Target, magnesium-dependent phosphatase 1 from an arthropod: MGSDYTLWPFWVDTHVSPPFRKVKDEVIDSRGKKIKFFPEVPQILQTLKDLNIPIGIASRTSEIEGANQLTHLFDWDKYFWQKEIYPGCKTAHFERFHKSSGIPYEEMLFFDDESRNIVDLQRIKVTAILVENGMSMKELQRGLDQFAK

Starting binder, a 91-residue minibinder: MYRIRLIARDRNGRVVMEGELVSDDRDDILAKLRDFLARVFAIKRRMRPGEYLTLTPEVEMDEPDPEIEQLLRIGQLLGRASNEIHFAIGN

This is the structural model for those sequences.
């Protein structure tokens, strides 16, 4: 059951060994394994930032410190309006997005690789898009098509 | 040569913003398009809830460019969203 396969092609609590460090332009784990992300993710994040669209992270990983370290080392923290990284049903993560922003769930667009998260968030009327091979510009367009009706 | 004319209209058809982007350089036209769209959506963010923008492009290019077409489509979709979008990405 994969849960981290949206921004990067691995599970932070299974496939890699925190802590991470940056050597030159590469991020490596404590065992020296090179850490990669889906290749279009930087383009997606920058495009949304350029268009003034806020971006949140909702992650269920138990490797809270490790996941936060990865977004820092990839230089992605500047893109995120809010990060919710801790175990539990993602409805809890979205409740915090809602409380901090006042934005209705119906105005939120969500991408995730795990069908249970999609089902849970669709129940509260978030537009939730299942991505099977990580984020891409094509998946972004597909999600926007569904959101715009 | 690249020429992109863009007209952003509110729900009543009133022109909120328009512009013509011209360049012989692909990277330059992309930068101009991103800047124009950012300005349009800065205006949209200040509009009342439930407002939307219809973005009408008129495009003239010697050859189709997938990145230009993709960015235009993303801009149109974002304008047609009736409310401010917040993206959430799971890991």

In the starting model, the binder's C-terminal strand, H86 to G90, ran between two target strands, pairing with G56 and A58 on one side and L109 and F111 on the other. Binder helix 1 lay against target L51 and N52, and helix 2 against target M137, L144 and D145. Nothing here was made or assayed, so all structures and binding effects are computed predictions.

The first mutant was R34Y/N91Q. R34, in helix 1, grazed target T47 and D50, while the terminal N91 lay against target D4 and S59. Predicted binding improved greatly, and this became the baseline. Y34 hydrogen-bonded to target T47 and covered D50 and L51, and Q91 reached the backbone of target D4 and L7 and paired with A58. A ring lying across the helix and a longer amide could both have helped.

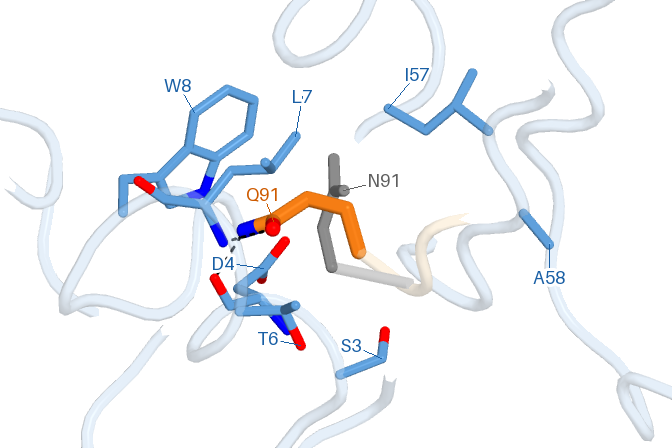
N91Q beside target D4, L7, W8 and A58, with the old side chain gray, the new one orange and target residues blue. The close-ups each come from a single predicted structure, whose polar contacts are dashed; the text counts only contacts that most of the models share.

L78V/A81F changed helix 2 and the following loop, where L78 touched target I53 and L144, and A81 touched target F147 and A148. Scoring suggested far poorer binding, and no reliable pose emerged. Valine may have been too short, or phenylalanine too bulky for the alanine's space.

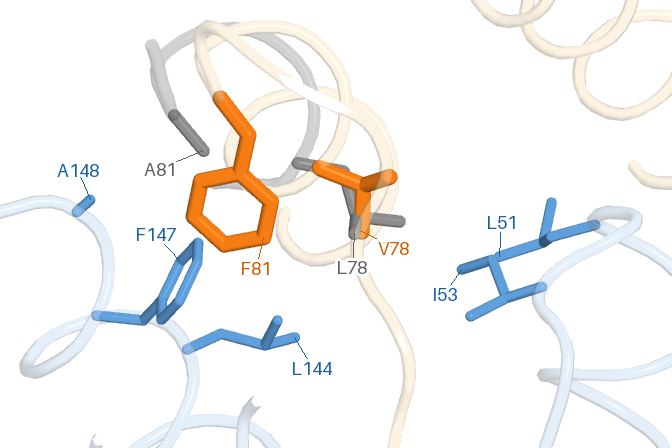
L78V/A81F with target I53, L144, F147 and A148.

In R80L/F87I, R80 of helix 2 had only brushed target A148, whereas F87 filled a hydrophobic pocket of target L48, I53, I55, L109, F111, L140 and L144. Introducing the pair was predicted to leave binding about intact, and the baseline stayed. L80 remained peripheral. I87 kept the strand pairing and much of the pocket, so a smaller hydrophobic residue apparently sufficed.

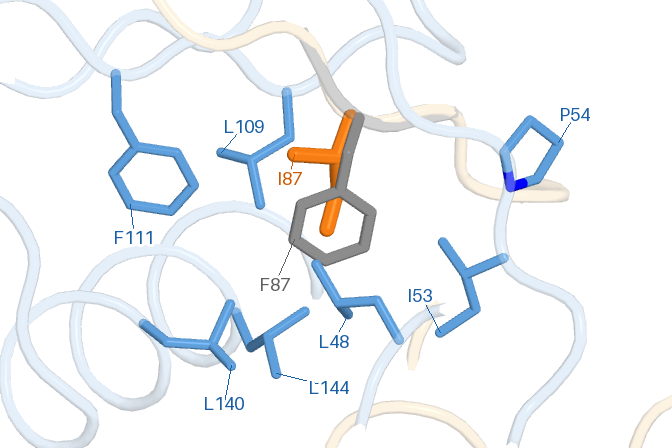
F87I among target L48, I53, L109 and F111.

I89D/Q91R altered the strand's end. I89 had packed against target T6, L7 and I55, and Q91 against target D4, L7, W8 and I57. The modelled result was probably a loss in affinity. The pose shifted, D89 turned to target S59, and R91 approached the like-charged target R116. A carboxylate likely suited the isoleucine's greasy site poorly.

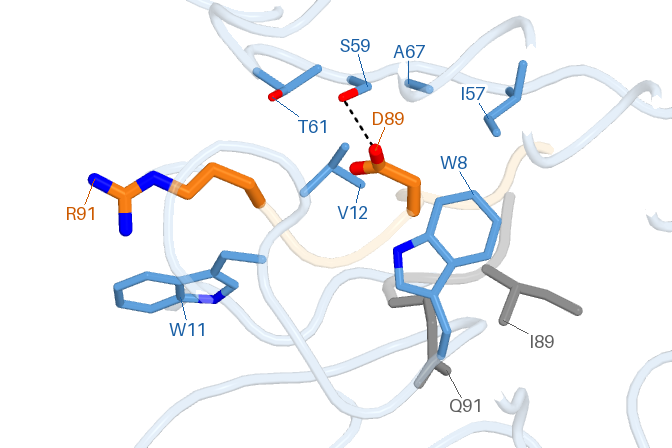
I89D/Q91R near target W8, W11 and S59, with the old binder overlaid on the new pose.

L77M/F87G replaced a helix 2 leucine touching target Q141, L144 and D145, along with the pocket phenylalanine. With both in the sequence, expected affinity was far lower, and the complex could not be modelled confidently. Glycine would empty the pocket and loosen the strand, a likely explanation, though methionine may have contributed.

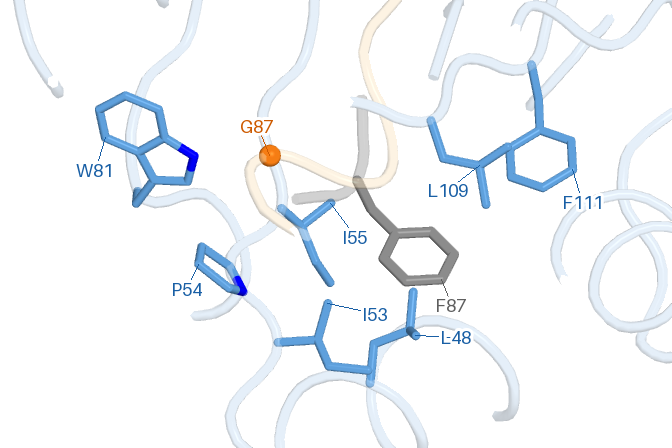
F87G with target L48, I53, I55, L109 and F111.

F41Y/Q91R changed a helix 1 residue resting on target L51, and the glutamine bonded to the target's D4 and L7 backbone. Predicted binding worsened sharply. Y41 moved to target I53, and binder L37 also left target L51. R91 formed a salt bridge with target D4 but lost L7 and W8, so the charge pair seemingly did not repay the lost packing.

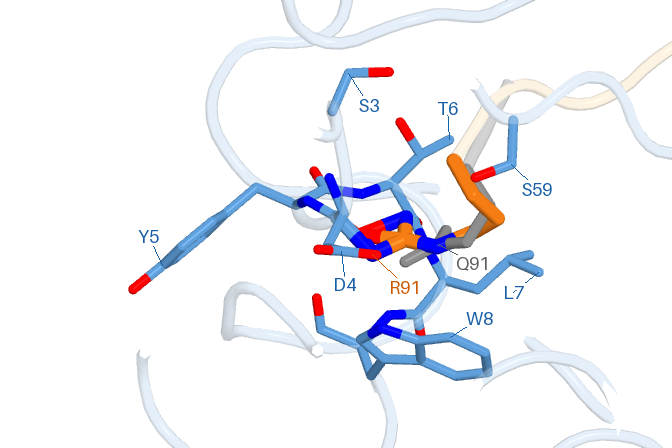
Q91R near target D4, L7, W8 and S59.

L78K/G90N targeted L78, against target I53 and L144, and G90, whose backbone bonded to target T6 and F111. Scoring pointed to much poorer binding. The pose moved, leaving K78 barely in reach of target A148 and N90 against target Y5 and W11. A charge on the hydrophobic patch or crowding within the strand could each explain it.

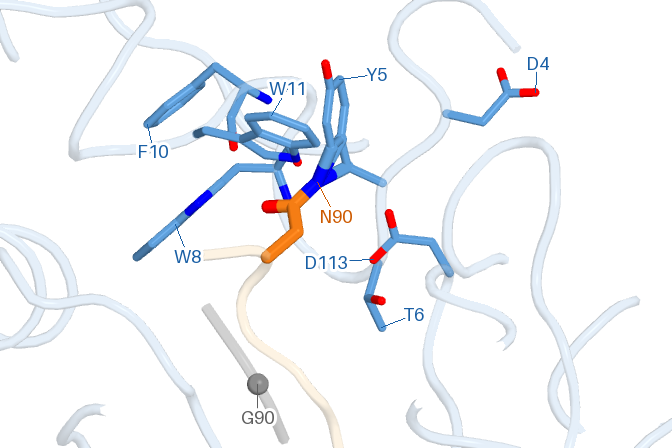
G90N near target Y5, T6 and W11, with the old binder overlaid on the new pose.

Y34R/Q91D removed the tyrosine from target T47, D50 and L51, and the glutamine from target D4, L7 and W8. Introducing them was predicted to lower binding greatly. R34 touched only target D50. D91 made a salt bridge to target K90 but sat near the acidic D4 and D112, where repulsion may have added to the loss of the ring.

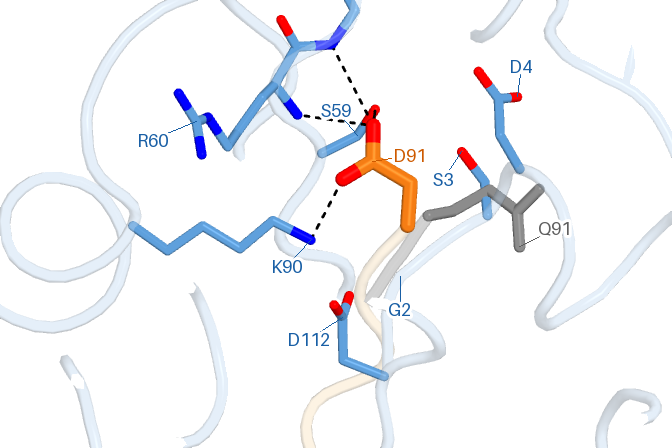
Q91D among target D4, S59, K90 and D112.

Y34R/Q91R changed the same two contacts, on the target's T47 helix and N-terminal loop. The computed verdict was a large loss in affinity. Both arginines formed salt bridges, with target D50 and D4 respectively, and R91 kept much of the glutamine's packing. That hinted that Y34's cover of target T47 and L51 mattered, although no mutant isolated it.

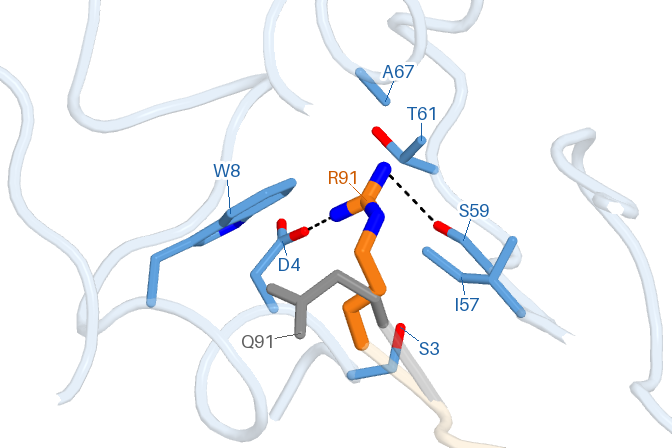
Q91R beside target D4, W8, I57 and S59.

E84K/F87R replaced a loop glutamate lying close to the like-charged target E107, and the phenylalanine in the pocket. Once these were in, predicted affinity was much lower. K84 met target E106 and E107, but the pose shifted and R87 found no stable contact. The cost of burying a charge probably outweighed any relief of repulsion.

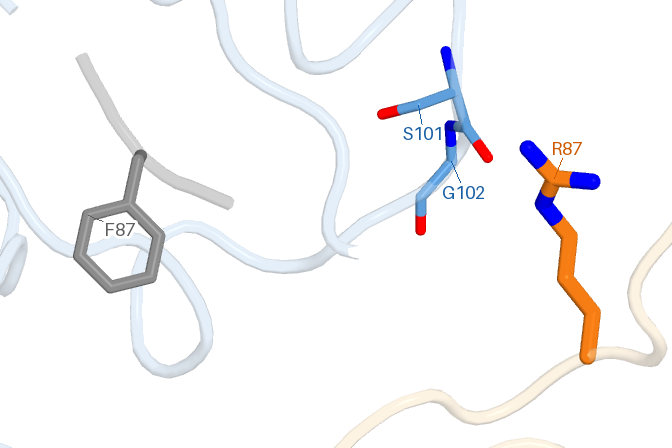
F87R with target S101 and G102, the old binder overlaid on the new pose.

In E67S/H86V, E67 of helix 2 had grazed target Q43, and H86 had touched target I103 while pairing with E107 and L109. Modelled binding worsened greatly. S67 made no lasting contact, while V86 kept the pairing and touched target W81 and I103. These contacts did not explain the drop.

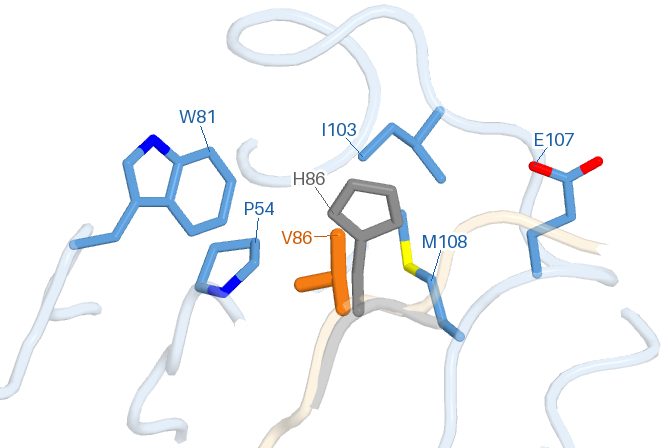
H86V near target W81, I103 and E107.

N83R/A88I changed a loop residue against target E107 and F147, and a strand alanine touching target F94. Scoring suggested better binding, and this became the baseline, retaining Y34 and Q91. R83 hydrogen-bonded to the target F147 backbone, and I88 reached target G56, F94, F97 and F110. Isoleucine favors strands and plausibly filled an aromatic cavity, though the credit could not be divided.

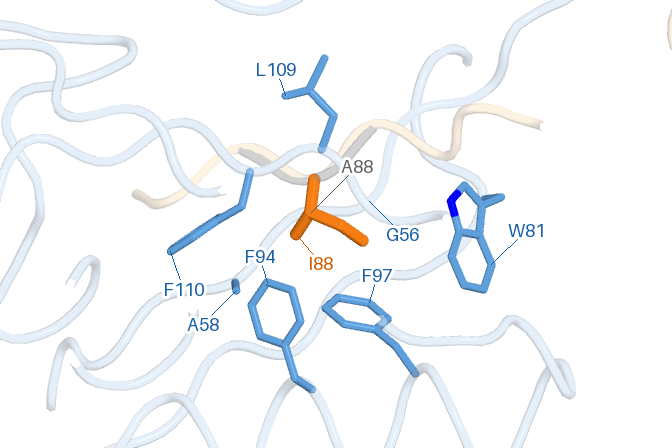
A88I among target G56, F94, F97 and F110.

A81K/Q91L altered the alanine against target F147 and A148, and the glutamine against target D4, L7 and W8. Introducing them was expected to cut binding sharply. K81 retained only target F147, and L91 touched target I57 and S59 without the hydrogen bond to L7. Losing the amide or crowding position 81 may have been responsible.

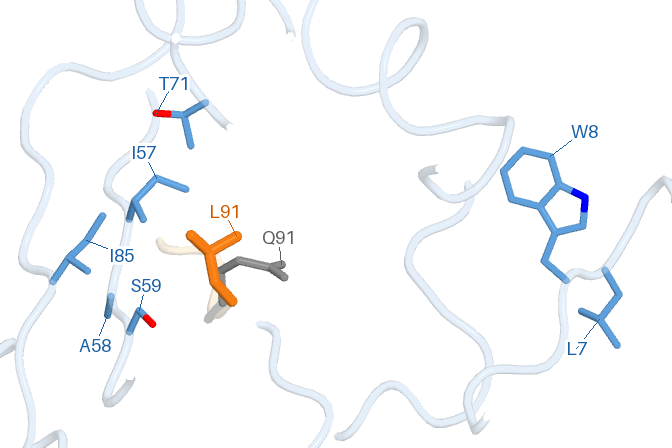
Q91L near target L7, W8, I57 and S59.

R83V/H86Y replaced two residues that hydrogen-bonded to the target backbone, R83 at F147 and H86 at E107. The prediction was a large loss in affinity. V83 and Y86 still packed against the target, and the strand stayed paired, but both side-chain hydrogen bonds disappeared, which may account for it.

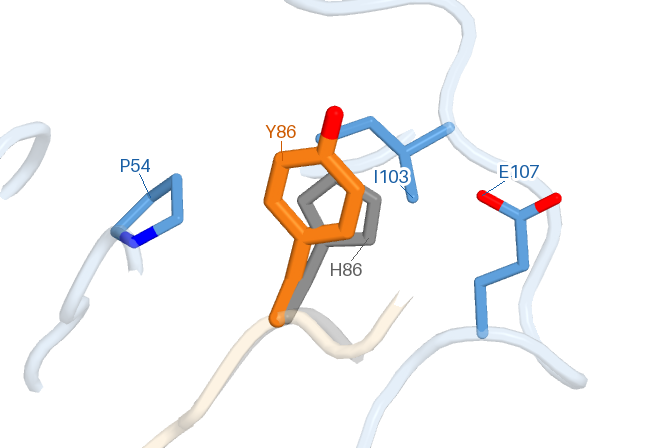
H86Y with target P54, I103 and E107.

Y34H/F87Y changed the ring on target T47, D50 and L51 and the ring in the hydrophobic pocket. With these in place, computed affinity was far lower. H34 hydrogen-bonded to target D50 but lost L51. Y87 kept most pocket contacts, perhaps at the price of burying an unpaired hydroxyl.

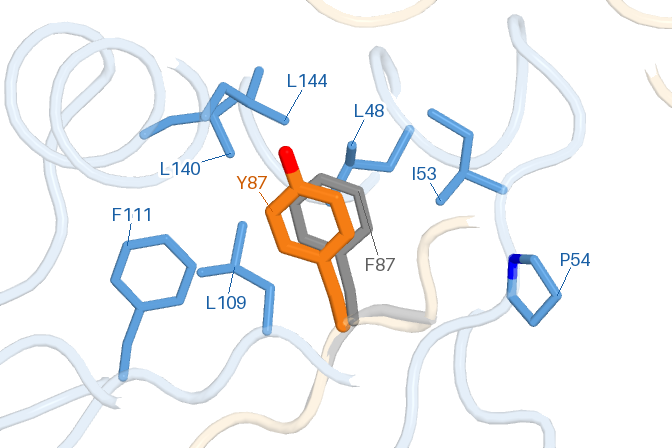
F87Y among target L48, I53, F111 and L144.

R45I/R73Q replaced two peripheral arginines, one in helix 1 skimming target L51 and N52, the other in helix 2 skimming target Q141 and D145. Predicted binding worsened. I45 had no steady contact, and Q73 hydrogen-bonded to target Q141. The cause was unclear, though positive charge near target D145 may have been useful.

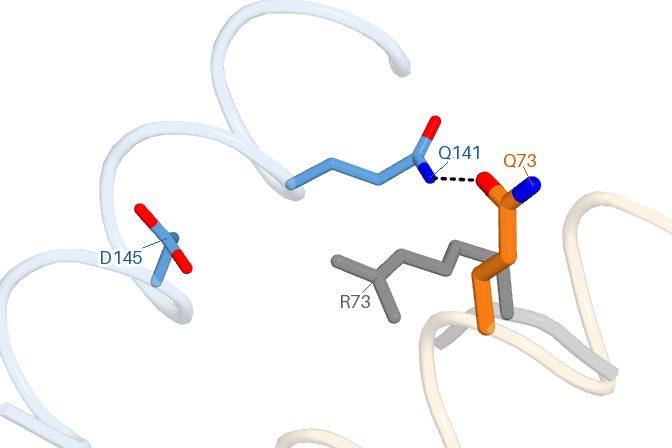
R73Q beside target Q141 and D145.

A38V/G90A slightly enlarged A38, on target L51 from helix 1, and G90, backbone-bonded to target T6 and F111. Scoring suggested essentially unchanged binding, and the baseline stayed. V38 still touched target L51, and A90 met target F110 and D112 while remaining paired with F111. There seemed to be room for a methyl group.

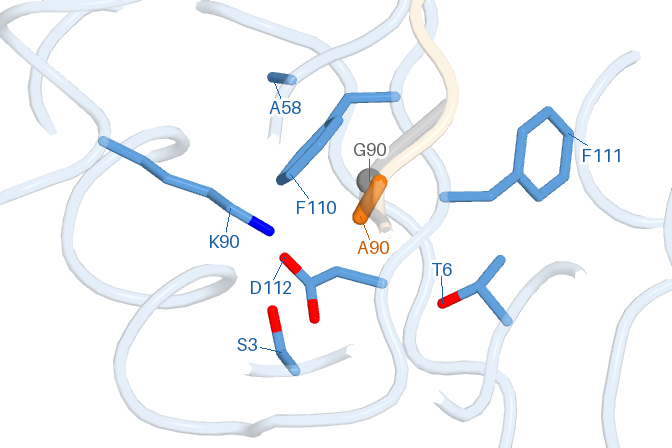
G90A near target T6, F110, F111 and D112.

A81K/G90F changed the alanine by target F147 and A148 and the same strand glycine. Introducing them was predicted to lower binding greatly. K81 kept both neighbors, but F90 lay among target L7, L48, I55 and F111 and paired with G56 and A58, previously partners of binder I89. The ring may have forced the strand out of register, although K81 could share the blame.

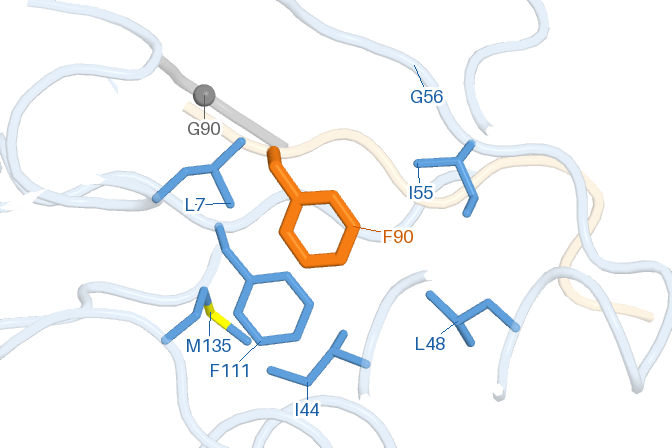
G90F among target L7, L48, I55 and F111.

The best design carried R34Y/N83R/A88I/N91Q and was predicted to bind far better than the start, with a confidently modelled interface: MYRIRLIARDRNGRVVMEGELVSDDRDDILAKLYDFLARVFAIKRRMRPGEYLTLTPEVEMDEPDPEIEQLLRIGQLLGRASREIHFIIGQ

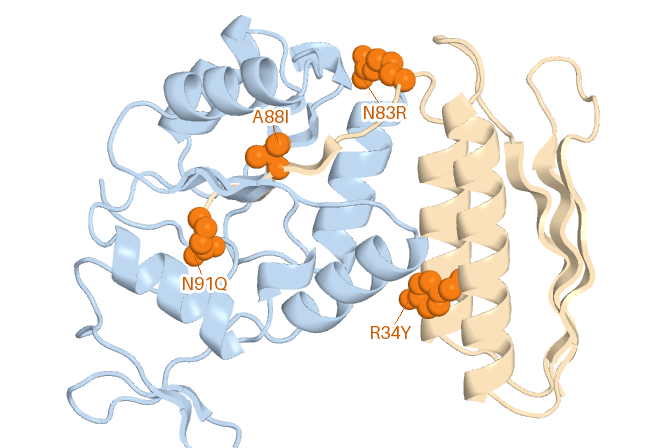
The final complex, with the target pale blue, the binder pale orange and side chains differing from the start as orange spheres.

Overall, the predictions favored a binder strand at 86 to 90 paired with both target strands. Its core was hydrophobic: phenylalanine or isoleucine at 87, isoleucine at 88 against target F94, F97 and F110, and isoleucine at 89. Position 90 accepted glycine or alanine. Around this core they favored H86 and R83 bonding to the target backbone, neutral Q91 at the target's N-terminal loop, and a small A81. The helices contributed Y34, L37 and F41 over target L51, and L77 and L78 over target L144.

Because mutations came in pairs, individual preferences remained inferences. The predictions argued against charged residues at 78, 87, 89 and 91, glycine or tyrosine at 87, and bulk at 81 or 90. New salt bridges never made up for the packing or hydrogen bonds given up alongside them.